A methionine on one strand of the target, a bacterial ketohydroxyglutarate aldolase, lay where the heavy and light chains of an antibody Fv met the protein, with acidic side chains and a helix nearby. All structures and binding outcomes described here were computational predictions, not experimental measurements.

The target sequence was: MACVRKWIVTTAPDRPLSEIIGDLTAAGFMIDTILEELGIVTGEAGDDTAQRLREIPGVTDVSADYSVDIGPPDSPETW

The starting Fv was: VH: QVQLQESGAEVMKPGASVKISCKATGYLFSNNQIEWMKQRPGGGLEYIGEIHAHVDFAYYNEKFKGKATFTADTSSNTAYMQLSSLTSEDSAVYYCARLGPRFDYWGQGTTLTVSS VL: DIELTQSPATLSVTPGDSVSLSCRASQSKEEQFHWYQQKSHEPPRLLIKYVDELESGIPSRFSGSGSGTDFTLSINSVETEDFGMYFCGQQIGLPLTFGGGTKLEIK

The predicted pose of the binder on its target:
């Protein structure tokens, strides 16, 4: 059984975000939103994949994403 | 609703180039990721590659490097794929798509016929 | 590249039959495995994501299962609207790859 959950990936400015995006995608991270100005990438992956994302150069943190349950209803997360 | 609208069918001569467009409507994505697929008659899907316009990233399947080139115009919310040096092997239906955990959007397909 | 091998190539059935379609992956990589349906003159449509999660709006007669390198799409009591092509696909890594397809046709 797949155990897929939402993650927030935080990146450092020492690598171009485009290269990190390529590495995240190649590792199996299914990207939802890129917040380019903050260096943050959100998406979905299983726990094993999320652990591997932490090993990617330029990734400083990979944390579970609880943002969809905060505050009042909002517009679709995709934009 | 999000919709992907591709440009119309094309008939081209060998050696020419063609540019297929994929316009997204509905609402804007903060991530303009678009995948491109090729499907020959009666065949399966081949992934050509993808473009992430907001971060200037494109990935090309090795099979299509030198054949396909992706661009995007974020002001018109439109992605483009150019196919160069056309041969009969390029005759296929081409799809743009936005795939992902919460995404299953496909263009209607663009039929390309390369005829000598 | 992860190769996906589908079998059978063609499956001829009568409406009401129950069927299973097979997809074998060249590598054992878990949850990023999906099934698509494609009807004539239409783009593909997602049926099952993450091996066994039914996509919203897809009838419950469709189900997915599998582990390791072997995955199955099952259709319980095929209806006439189910005839068409079925593809497995993987998003485990780049490039994305798809199986060659199984044609489900009326006997």
């Amino acid at each position: 059984m797949a155990c897929v959950r939402k993650w927030i990936v935080t990146t450092a400015p020492d690598r171009p975000l485009s290269e990190i995006i390529g590495d995240l995608t190649a590792a199996g991270f299914m990207i939802d939103t890129i917040l380019e100005e903050l260096g943050i990438v959100t998406g979905e992956a299983g726990d094993d994949t999320a652990q591997r994302l932490r090993e990617i150069p330029g990734v400083t943190d990979v944390s579970a994403d609880y943002s969809v349950d905060i505050g009042p209803p909002d517009s679709p997360e995709t934009w | 609703q999000v919709q992907l609208q591709e440009s119309g069918a094309e008939v081209m001569k060998p050696g020419a180039s063609v540019k297929i467009s994929c316009k997204a409507t509905g609402y804007l994505f903060s991530n303009n990721q678009i995948e491109w697929m090729k499907q020959r008659p009666g065949g399966g899907l081949e992934y050509i590659g993808e473009i992430h316009a907001h971060v200037d990233f494109a990935y090309y399947n090795e099979k299509f490097k030198g054949k396909a080139t992706f661009t995007a115009d974020t002001s018109s919310n439109t992605a483009y794929m150019q196919l160069s040096s056309l041969t009969s092997e390029d005759s296929a239906v081409y799809y743009c798509a936005r795939l992902g955990p919460r995404f299953d959007y496909w263009g209607q397909g663009t039929t390309l016929t390369v005829s000598s | 590249d992860i190769e996906l091998t589908q079998s059978p190539a063609t499956l001829s059935v009568t409406p009401g039959d129950s069927v299973s379609l097979s997809c074998r992956a060249s590598q054992s990589k878990e949850e990023q495995f999906h099934w698509y349906q494609q009807k004539s003159h239409e783009p593909p449509r997602l049926l099952i994501k993450y091996v066994d999660e039914l996509e919203s709006g897809i009838p419950s007669r469709f189900s997915g299962s599998g582990s390791g390198t072997d995955f199955t799409l099952s259709i319980n009591s095929v209806e006439t609207e189910d005839f068409g092509m079925y593809f497995c696909g993987q998003q485990i890594g780049l490039p994305l790859t798809f199986g060659g397809g199984t044609k489900l046709e009326i006997k």

Numbering runs sequentially along each chain rather than by an antibody scheme. Antibody residues are marked heavy or light, and unmarked residues belong to the target. At the start, heavy Pro101 and light Gln32 and Tyr50 surrounded that methionine, Met30. Heavy Arg102 formed a salt bridge with Asp32, while CDR-H2 lay against Leu17, Ile21 and Ile34. Each mutant was compared with the parent sequence, meaning the best design up to that point.

The first mutant combined light p.Glu30His and p.Tyr50Ser. Light Glu30, in CDR-L1, sat near the like charge of Asp48, and light Tyr50, in CDR-L2, packed against Val4 and Met30 and hydrogen-bonded to Glu44. The calculation disfavored the pair and could not place the antibody reliably. Serine is probably too short to do the tyrosine's work, though either substitution could have been responsible.

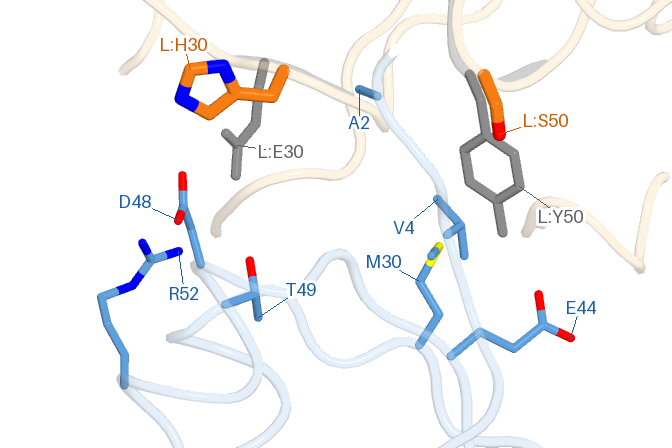
Light p.Glu30His and p.Tyr50Ser near Met30, Glu44 and Asp48, with old side chains gray, new ones orange and target residues blue. These views use one predicted model apiece and draw its polar contacts as dashes; some don't hold up in repeat predictions, and the text doesn't count them.

Light p.Tyr50Met, made alone, put a flexible hydrophobic chain in place of the ring that met Val4, Met30 and Glu44. It was disfavored, and no trustworthy pose emerged. Hydrophobicity alone seemed insufficient here, as methionine offers neither a flat face for packing nor a hydroxyl for the carboxylate.

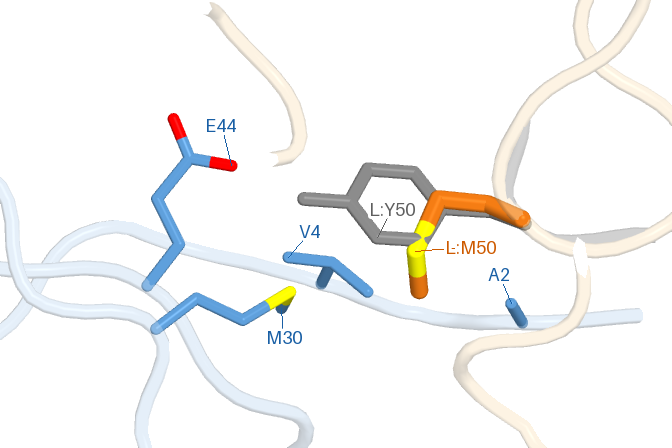
Light p.Tyr50Met laid onto the parent's pose, beside Val4, Met30 and Glu44.

Heavy p.Gln33Met and p.His54Arg altered a CDR-H1 residue that grazed Ile31 and a CDR-H2 residue that grazed Glu36. This mutant was disfavored by the calculation. Arginine might have been expected to pair with Glu36, but the pose was too uncertain to show any such bridge or to explain the loss.

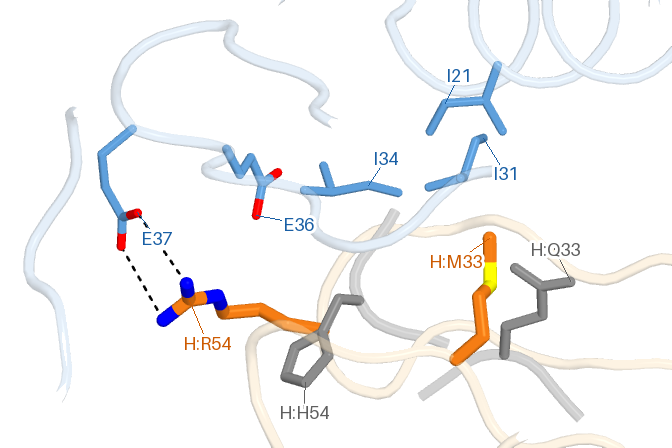
Heavy p.Gln33Met and p.His54Arg with Ile31, Ile34 and Glu36.

Light p.Glu30Arg reversed the charge next to Asp48. The calculation disfavored it, leaving the binding mode unresolved. The neighborhood was not purely acidic, since Arg52 also lay close, and an arginine may simply have traded one repulsion for another.

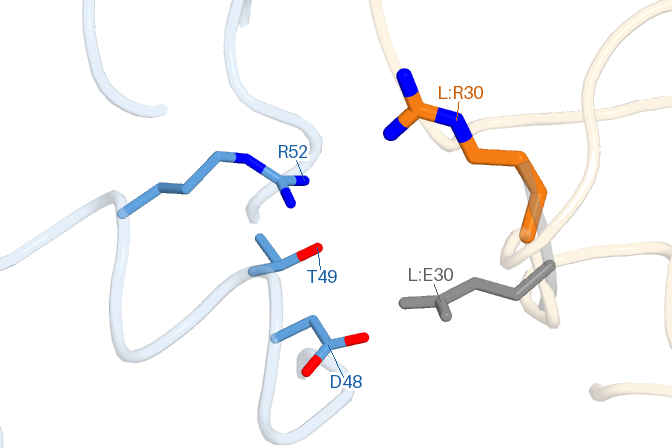
Light p.Glu30Arg among Asp48, Thr49 and Arg52.

In CDR-H1, heavy p.Leu28Thr replaced a leucine that just reached the target's terminal Trp79. The calculation was essentially indifferent, and the parent sequence was kept. The threonine found no lasting contact, the pose shifted, and light Glu30 no longer sat near Asp48. The touch on Trp79 apparently mattered little.

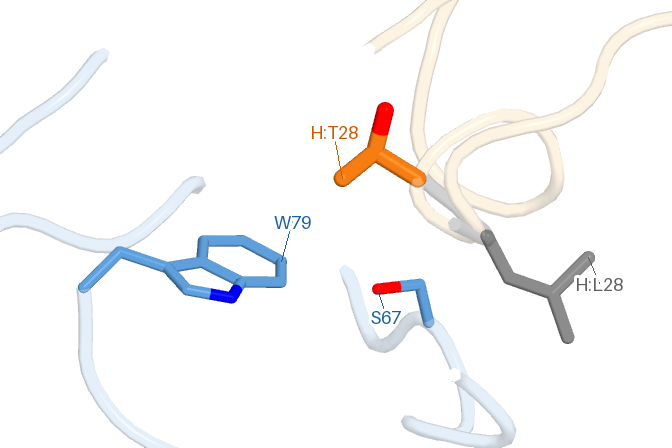
Heavy p.Leu28Thr near Ser67 and Trp79, with the earlier antibody laid onto the mutant's pose.

Heavy p.Leu99Arg changed a CDR-H3 residue that had no consistent contact with the target. It was favored by the calculation and entered the parent sequence. The arginine made no steady contact either, but heavy Pro101 gained packing against Ile31 and Asp32, while light Gln32 lost its packing on Met30. The benefit was presumably indirect, perhaps through the loop's conformation or added positive charge near an acidic surface.

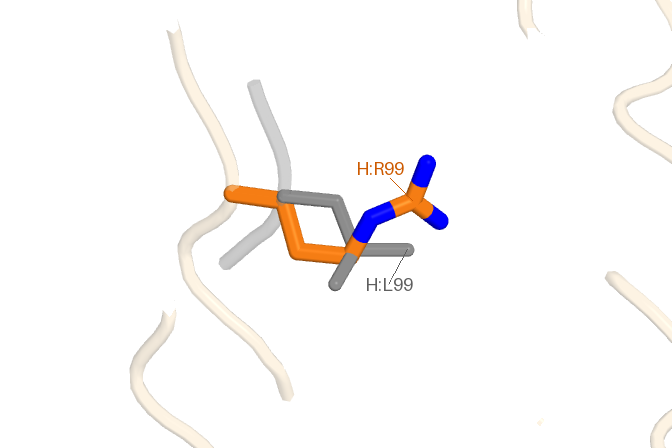
Heavy p.Leu99Arg, with no target residue near enough to be drawn.

Heavy p.Phe103Gln came together with light p.Tyr50Gly. The phenylalanine, in CDR-H3, now only brushed Asp32, whereas the tyrosine still engaged Val4, Met30 and Glu44. The pair was strongly disfavored and had no dependable pose. Removing the entire tyrosine side chain was the likelier cause, given the methionine result, but the phenylalanine may also have supported its own loop.

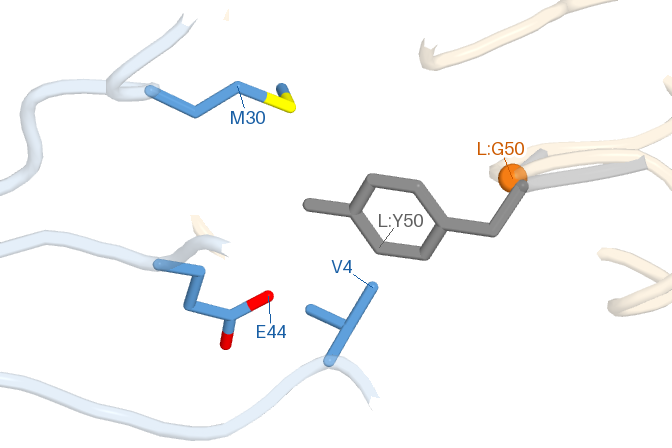
Light p.Tyr50Gly laid onto the parent's pose, facing Val4, Met30 and Glu44.

Another mutant carried heavy p.Phe57Met and p.Pro101Ala. Heavy Phe57 rested on the helix at Ser18 and Gly22, and heavy Pro101 packed against Met30, Ile31, Asp32 and Glu44. The calculation strongly disfavored it and settled on no clear arrangement. Both rings plausibly mattered, one covering a flat stretch of helix and the other stiffening CDR-H3, but their effects could not be separated.

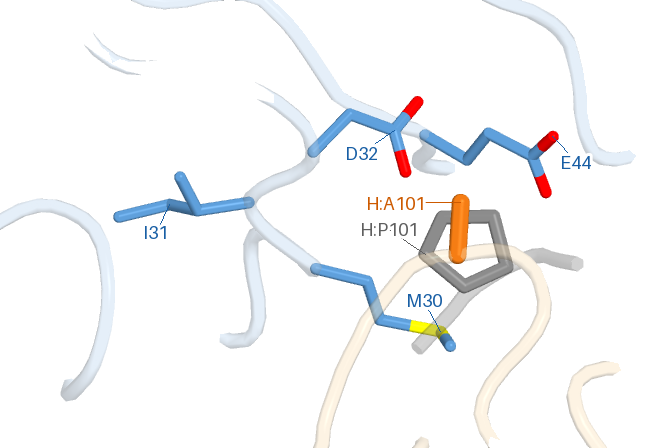
Heavy p.Pro101Ala against Met30, Ile31, Asp32 and Glu44.

Light p.Asp52Gln removed a charge from CDR-L2 at a residue in glancing contact with Met1. The mutant was neither favored nor disfavored, so the parent sequence stood. The glutamine held no contact with the target, suggesting that this edge of the interface contributed little.

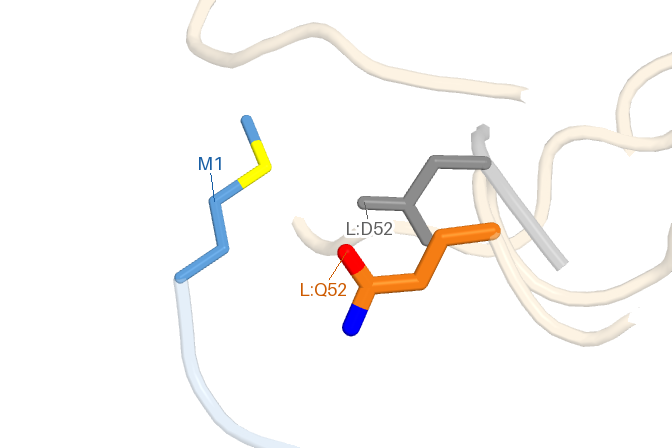
Light p.Asp52Gln beside Met1.

Heavy p.Pro101Tyr enlarged the residue set against Met30, Ile31, Asp32 and Glu44, and light p.Gly93Glu added a side chain where CDR-L3 skimmed Ala26. Together they were strongly disfavored, and the complex could not be modelled with confidence. Tyrosine may have been too bulky for the proline's niche, and the glutamate brought further negative charge toward an acidic protein.

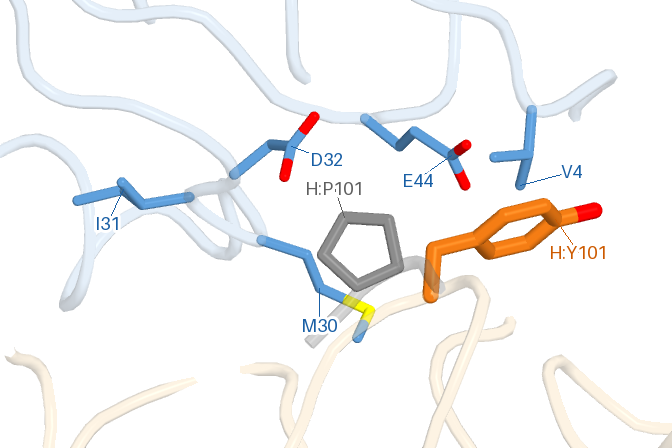
Heavy p.Pro101Tyr laid onto the parent's pose, with Val4, Met30, Asp32 and Glu44.

In CDR-H2, heavy p.Asp56Gly and p.Phe57Tyr changed an aspartate that brushed Ser18 and the ring lying on Ser18 and Gly22. The calculation favored this mutant, and both substitutions were carried forward. The glycine still only brushed Ser18, but the tyrosine added packing on Ile21, and light Glu30 came to rest against Thr49. A more pliable, less acidic turn may have helped the ring settle on the helix, although neither substitution was tested alone.

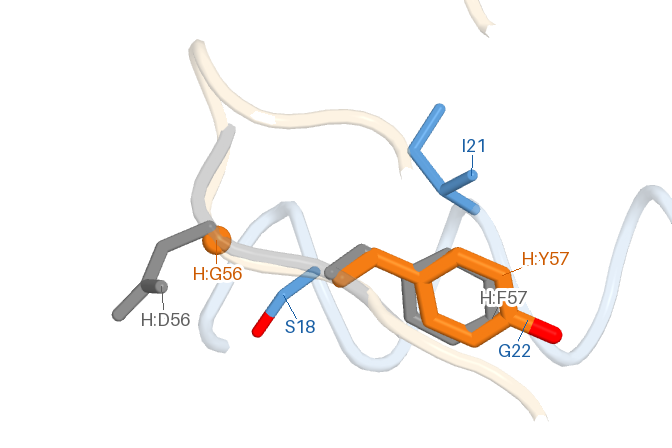
Heavy p.Asp56Gly and p.Phe57Tyr over Ser18, Ile21 and Gly22.

Heavy p.Gly56Leu then put a side chain back near Ser18, while light p.Tyr50Val replaced the ring that packed on Val4, Met30 and Glu44 and hydrogen-bonded to the last. The combination was strongly disfavored by the calculation, with no credible pose. Valine, like the other replacements for this tyrosine, lacked its ring and long-reaching hydroxyl. The leucine may also have strained the turn.

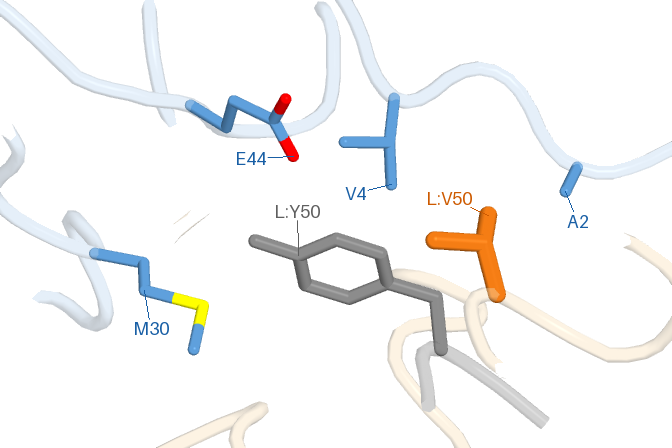
Light p.Tyr50Val with Ala2, Val4, Met30 and Glu44.

Heavy p.Arg98Phe was paired with light p.Ile92Val. The arginine, at the base of CDR-H3, hydrogen-bonded to the backbone of Asp32, and the isoleucine, in CDR-L3, by now only skirted Ala26 and Gly28. This mutant was disfavored. The phenylalanine made no steady contact, and the valine touched Ala26, Ala27 and Gly28 only lightly. Heavy Asn32 picked up a bond to the Asp32 backbone, while light Glu30 lost its packing on Thr49. Giving up the arginine's bond and charge seemed the more probable cost.

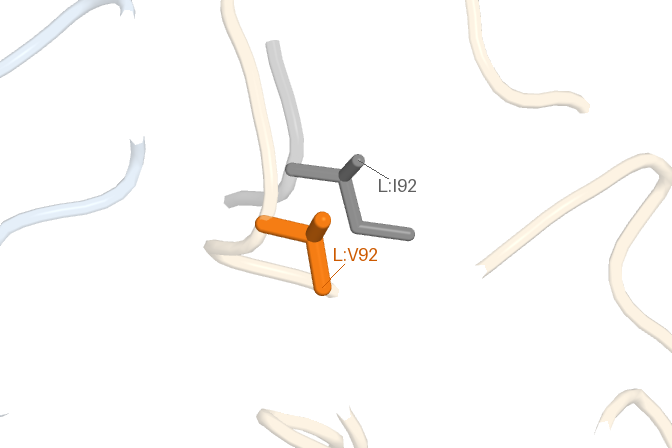
Light p.Ile92Val, with no target residue within drawing distance.

Heavy p.Asn31Gln lengthened a CDR-H1 residue packed against Ile34, and heavy p.Pro101Gly removed the ring from Met30, Ile31, Asp32 and Glu44. The calculation came out strongly against them. In a shifted pose, the glutamine merely grazed Asp32 and Ile34, and the glycine grazed Met30 and Glu44. Along with the alanine and tyrosine mutants, this suggested that proline's compact, rigid shape suited the spot, though each had carried a second substitution.

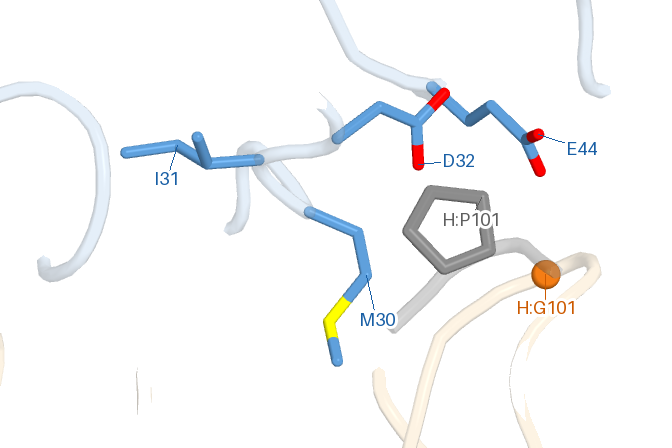
Heavy p.Pro101Gly opposite Met30, Ile31, Asp32 and Glu44.

Light p.Gln32Asn shortened a CDR-L1 amide hydrogen-bonded to the Gly28 backbone, and light p.Ile92Gln put an amide where isoleucine had skirted Ala26 and Gly28. The pair was strongly favored by the calculation and became the parent sequence. The asparagine kept the Gly28 bond and packed on Met30. The glutamine hydrogen-bonded to Thr49 and the Ala27 backbone, and its own main chain bonded to that of Gly28. Heavy Arg102 gained packing on Asp32, while light Glu30 lost its packing and backbone bond at Thr49. Exposed backbone at the end of a helix offers polar partners that isoleucine and valine side chains cannot use, which probably helped, although the two substitutions shared the credit.

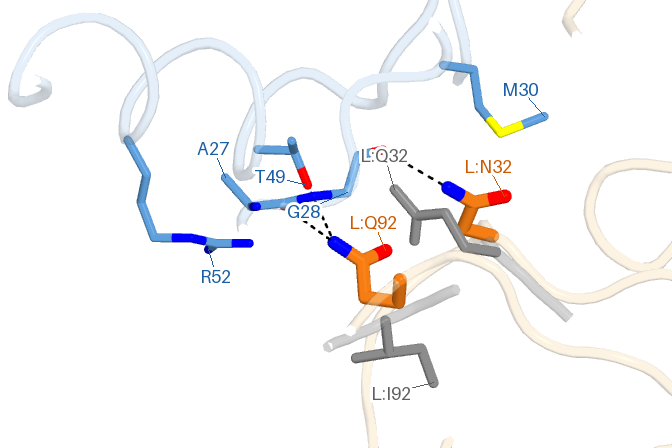
Light p.Gln32Asn and p.Ile92Gln with Ala27, Gly28, Met30 and Thr49.

Heavy p.His52Tyr enlarged a CDR-H2 ring that packed on Ile34. The calculation showed no real preference, and the histidine stayed. The tyrosine reached Ile21 and Ile31 as well as Ile34, and light Asp52 packed on Met1. The position evidently had room for a larger ring, but the contacts did not explain why the extra packing brought no gain.

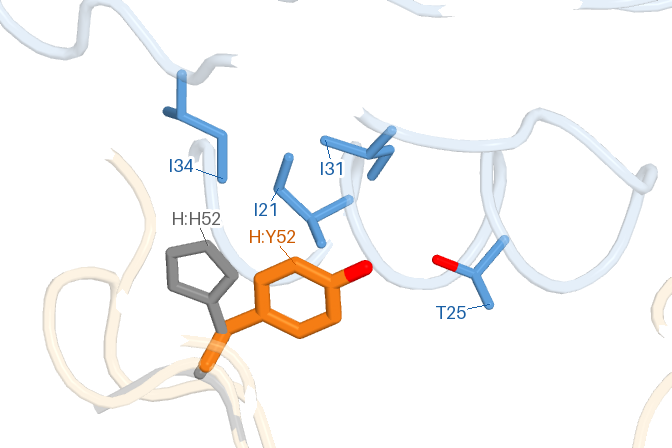
Heavy p.His52Tyr among Ile21, Thr25, Ile31 and Ile34.

Heavy p.His54Asn and p.Gly100Asn replaced a histidine that now packed against and hydrogen-bonded to Glu36, and a CDR-H3 glycine that brushed Met30 and Ile31. The mutant was disfavored. Heavy Asn54 only grazed Ile34 and Glu36, though heavy Val55 gained packing on Glu36 and heavy Asn100 bonded to Asp32. Packing was lost between heavy Pro101 and Ile31, heavy Arg102 and Asp32, and light Tyr50 and Glu44. The new bond apparently could not offset the weaker hold on Glu36 and the loosened center.

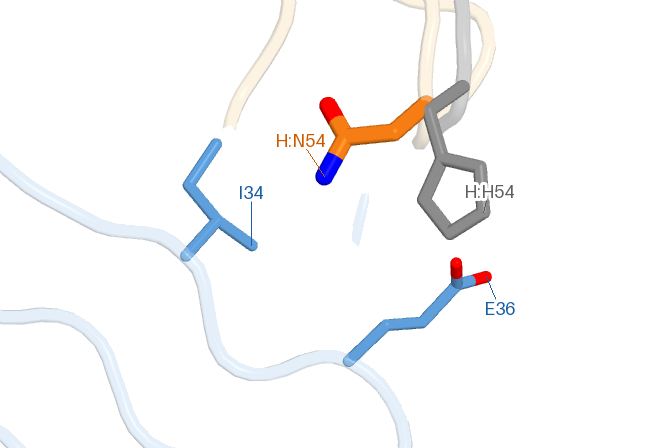
Heavy p.His54Asn beside Ile34 and Glu36.

The best design therefore carried heavy p.Asp56Gly, p.Phe57Tyr and p.Leu99Arg with light p.Gln32Asn and p.Ile92Gln. The calculation strongly favored it over the start and modelled its interface with confidence.

Its sequence was: VH: QVQLQESGAEVMKPGASVKISCKATGYLFSNNQIEWMKQRPGGGLEYIGEIHAHVGYAYYNEKFKGKATFTADTSSNTAYMQLSSLTSEDSAVYYCARRGPRFDYWGQGTTLTVSS VL: DIELTQSPATLSVTPGDSVSLSCRASQSKEENFHWYQQKSHEPPRLLIKYVDELESGIPSRFSGSGSGTDFTLSINSVETEDFGMYFCGQQQGLPLTFGGGTKLEIK

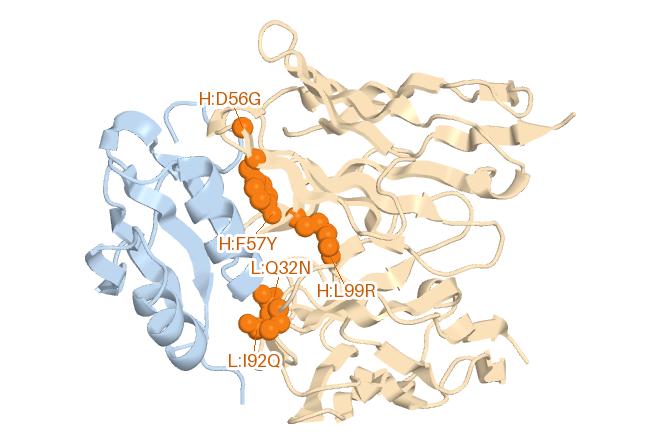
The final complex, with the target pale blue, the antibody pale orange and the side chains that differ from the start as orange spheres.

At the center of this site, the predictions favored enclosing Met30 with a compact proline at heavy 101 and a tyrosine at light 50, whose ring covered Val4 and whose hydroxyl could reach Glu44. They favored amides at light 32 and 92, as a pair, for the Ala27 and Gly28 backbone and for Thr49. Along the helix, the preferred design laid an aromatic ring at heavy 57 over Ser18, Ile21 and Gly22, next to a glycine at heavy 56, with heavy Val55 and His52 against Ile34. The acidic residues were met by hydrogen-bond donors, heavy Arg98 and Arg102 at Asp32 and heavy His54 at Glu36, and arginine was also favored at heavy 99 without touching the target.

The predictions argued against replacing light Tyr50 or heavy Pro101, although the evidence for the proline came only from double mutants. They also disfavored arginine in place of light Glu30, which despite its closeness to Asp48 ended up hydrogen-bonded to Thr49 and salt-bridged to Arg52. The substitutions tried at the rim, at heavy 28 and light 52, made little predicted difference.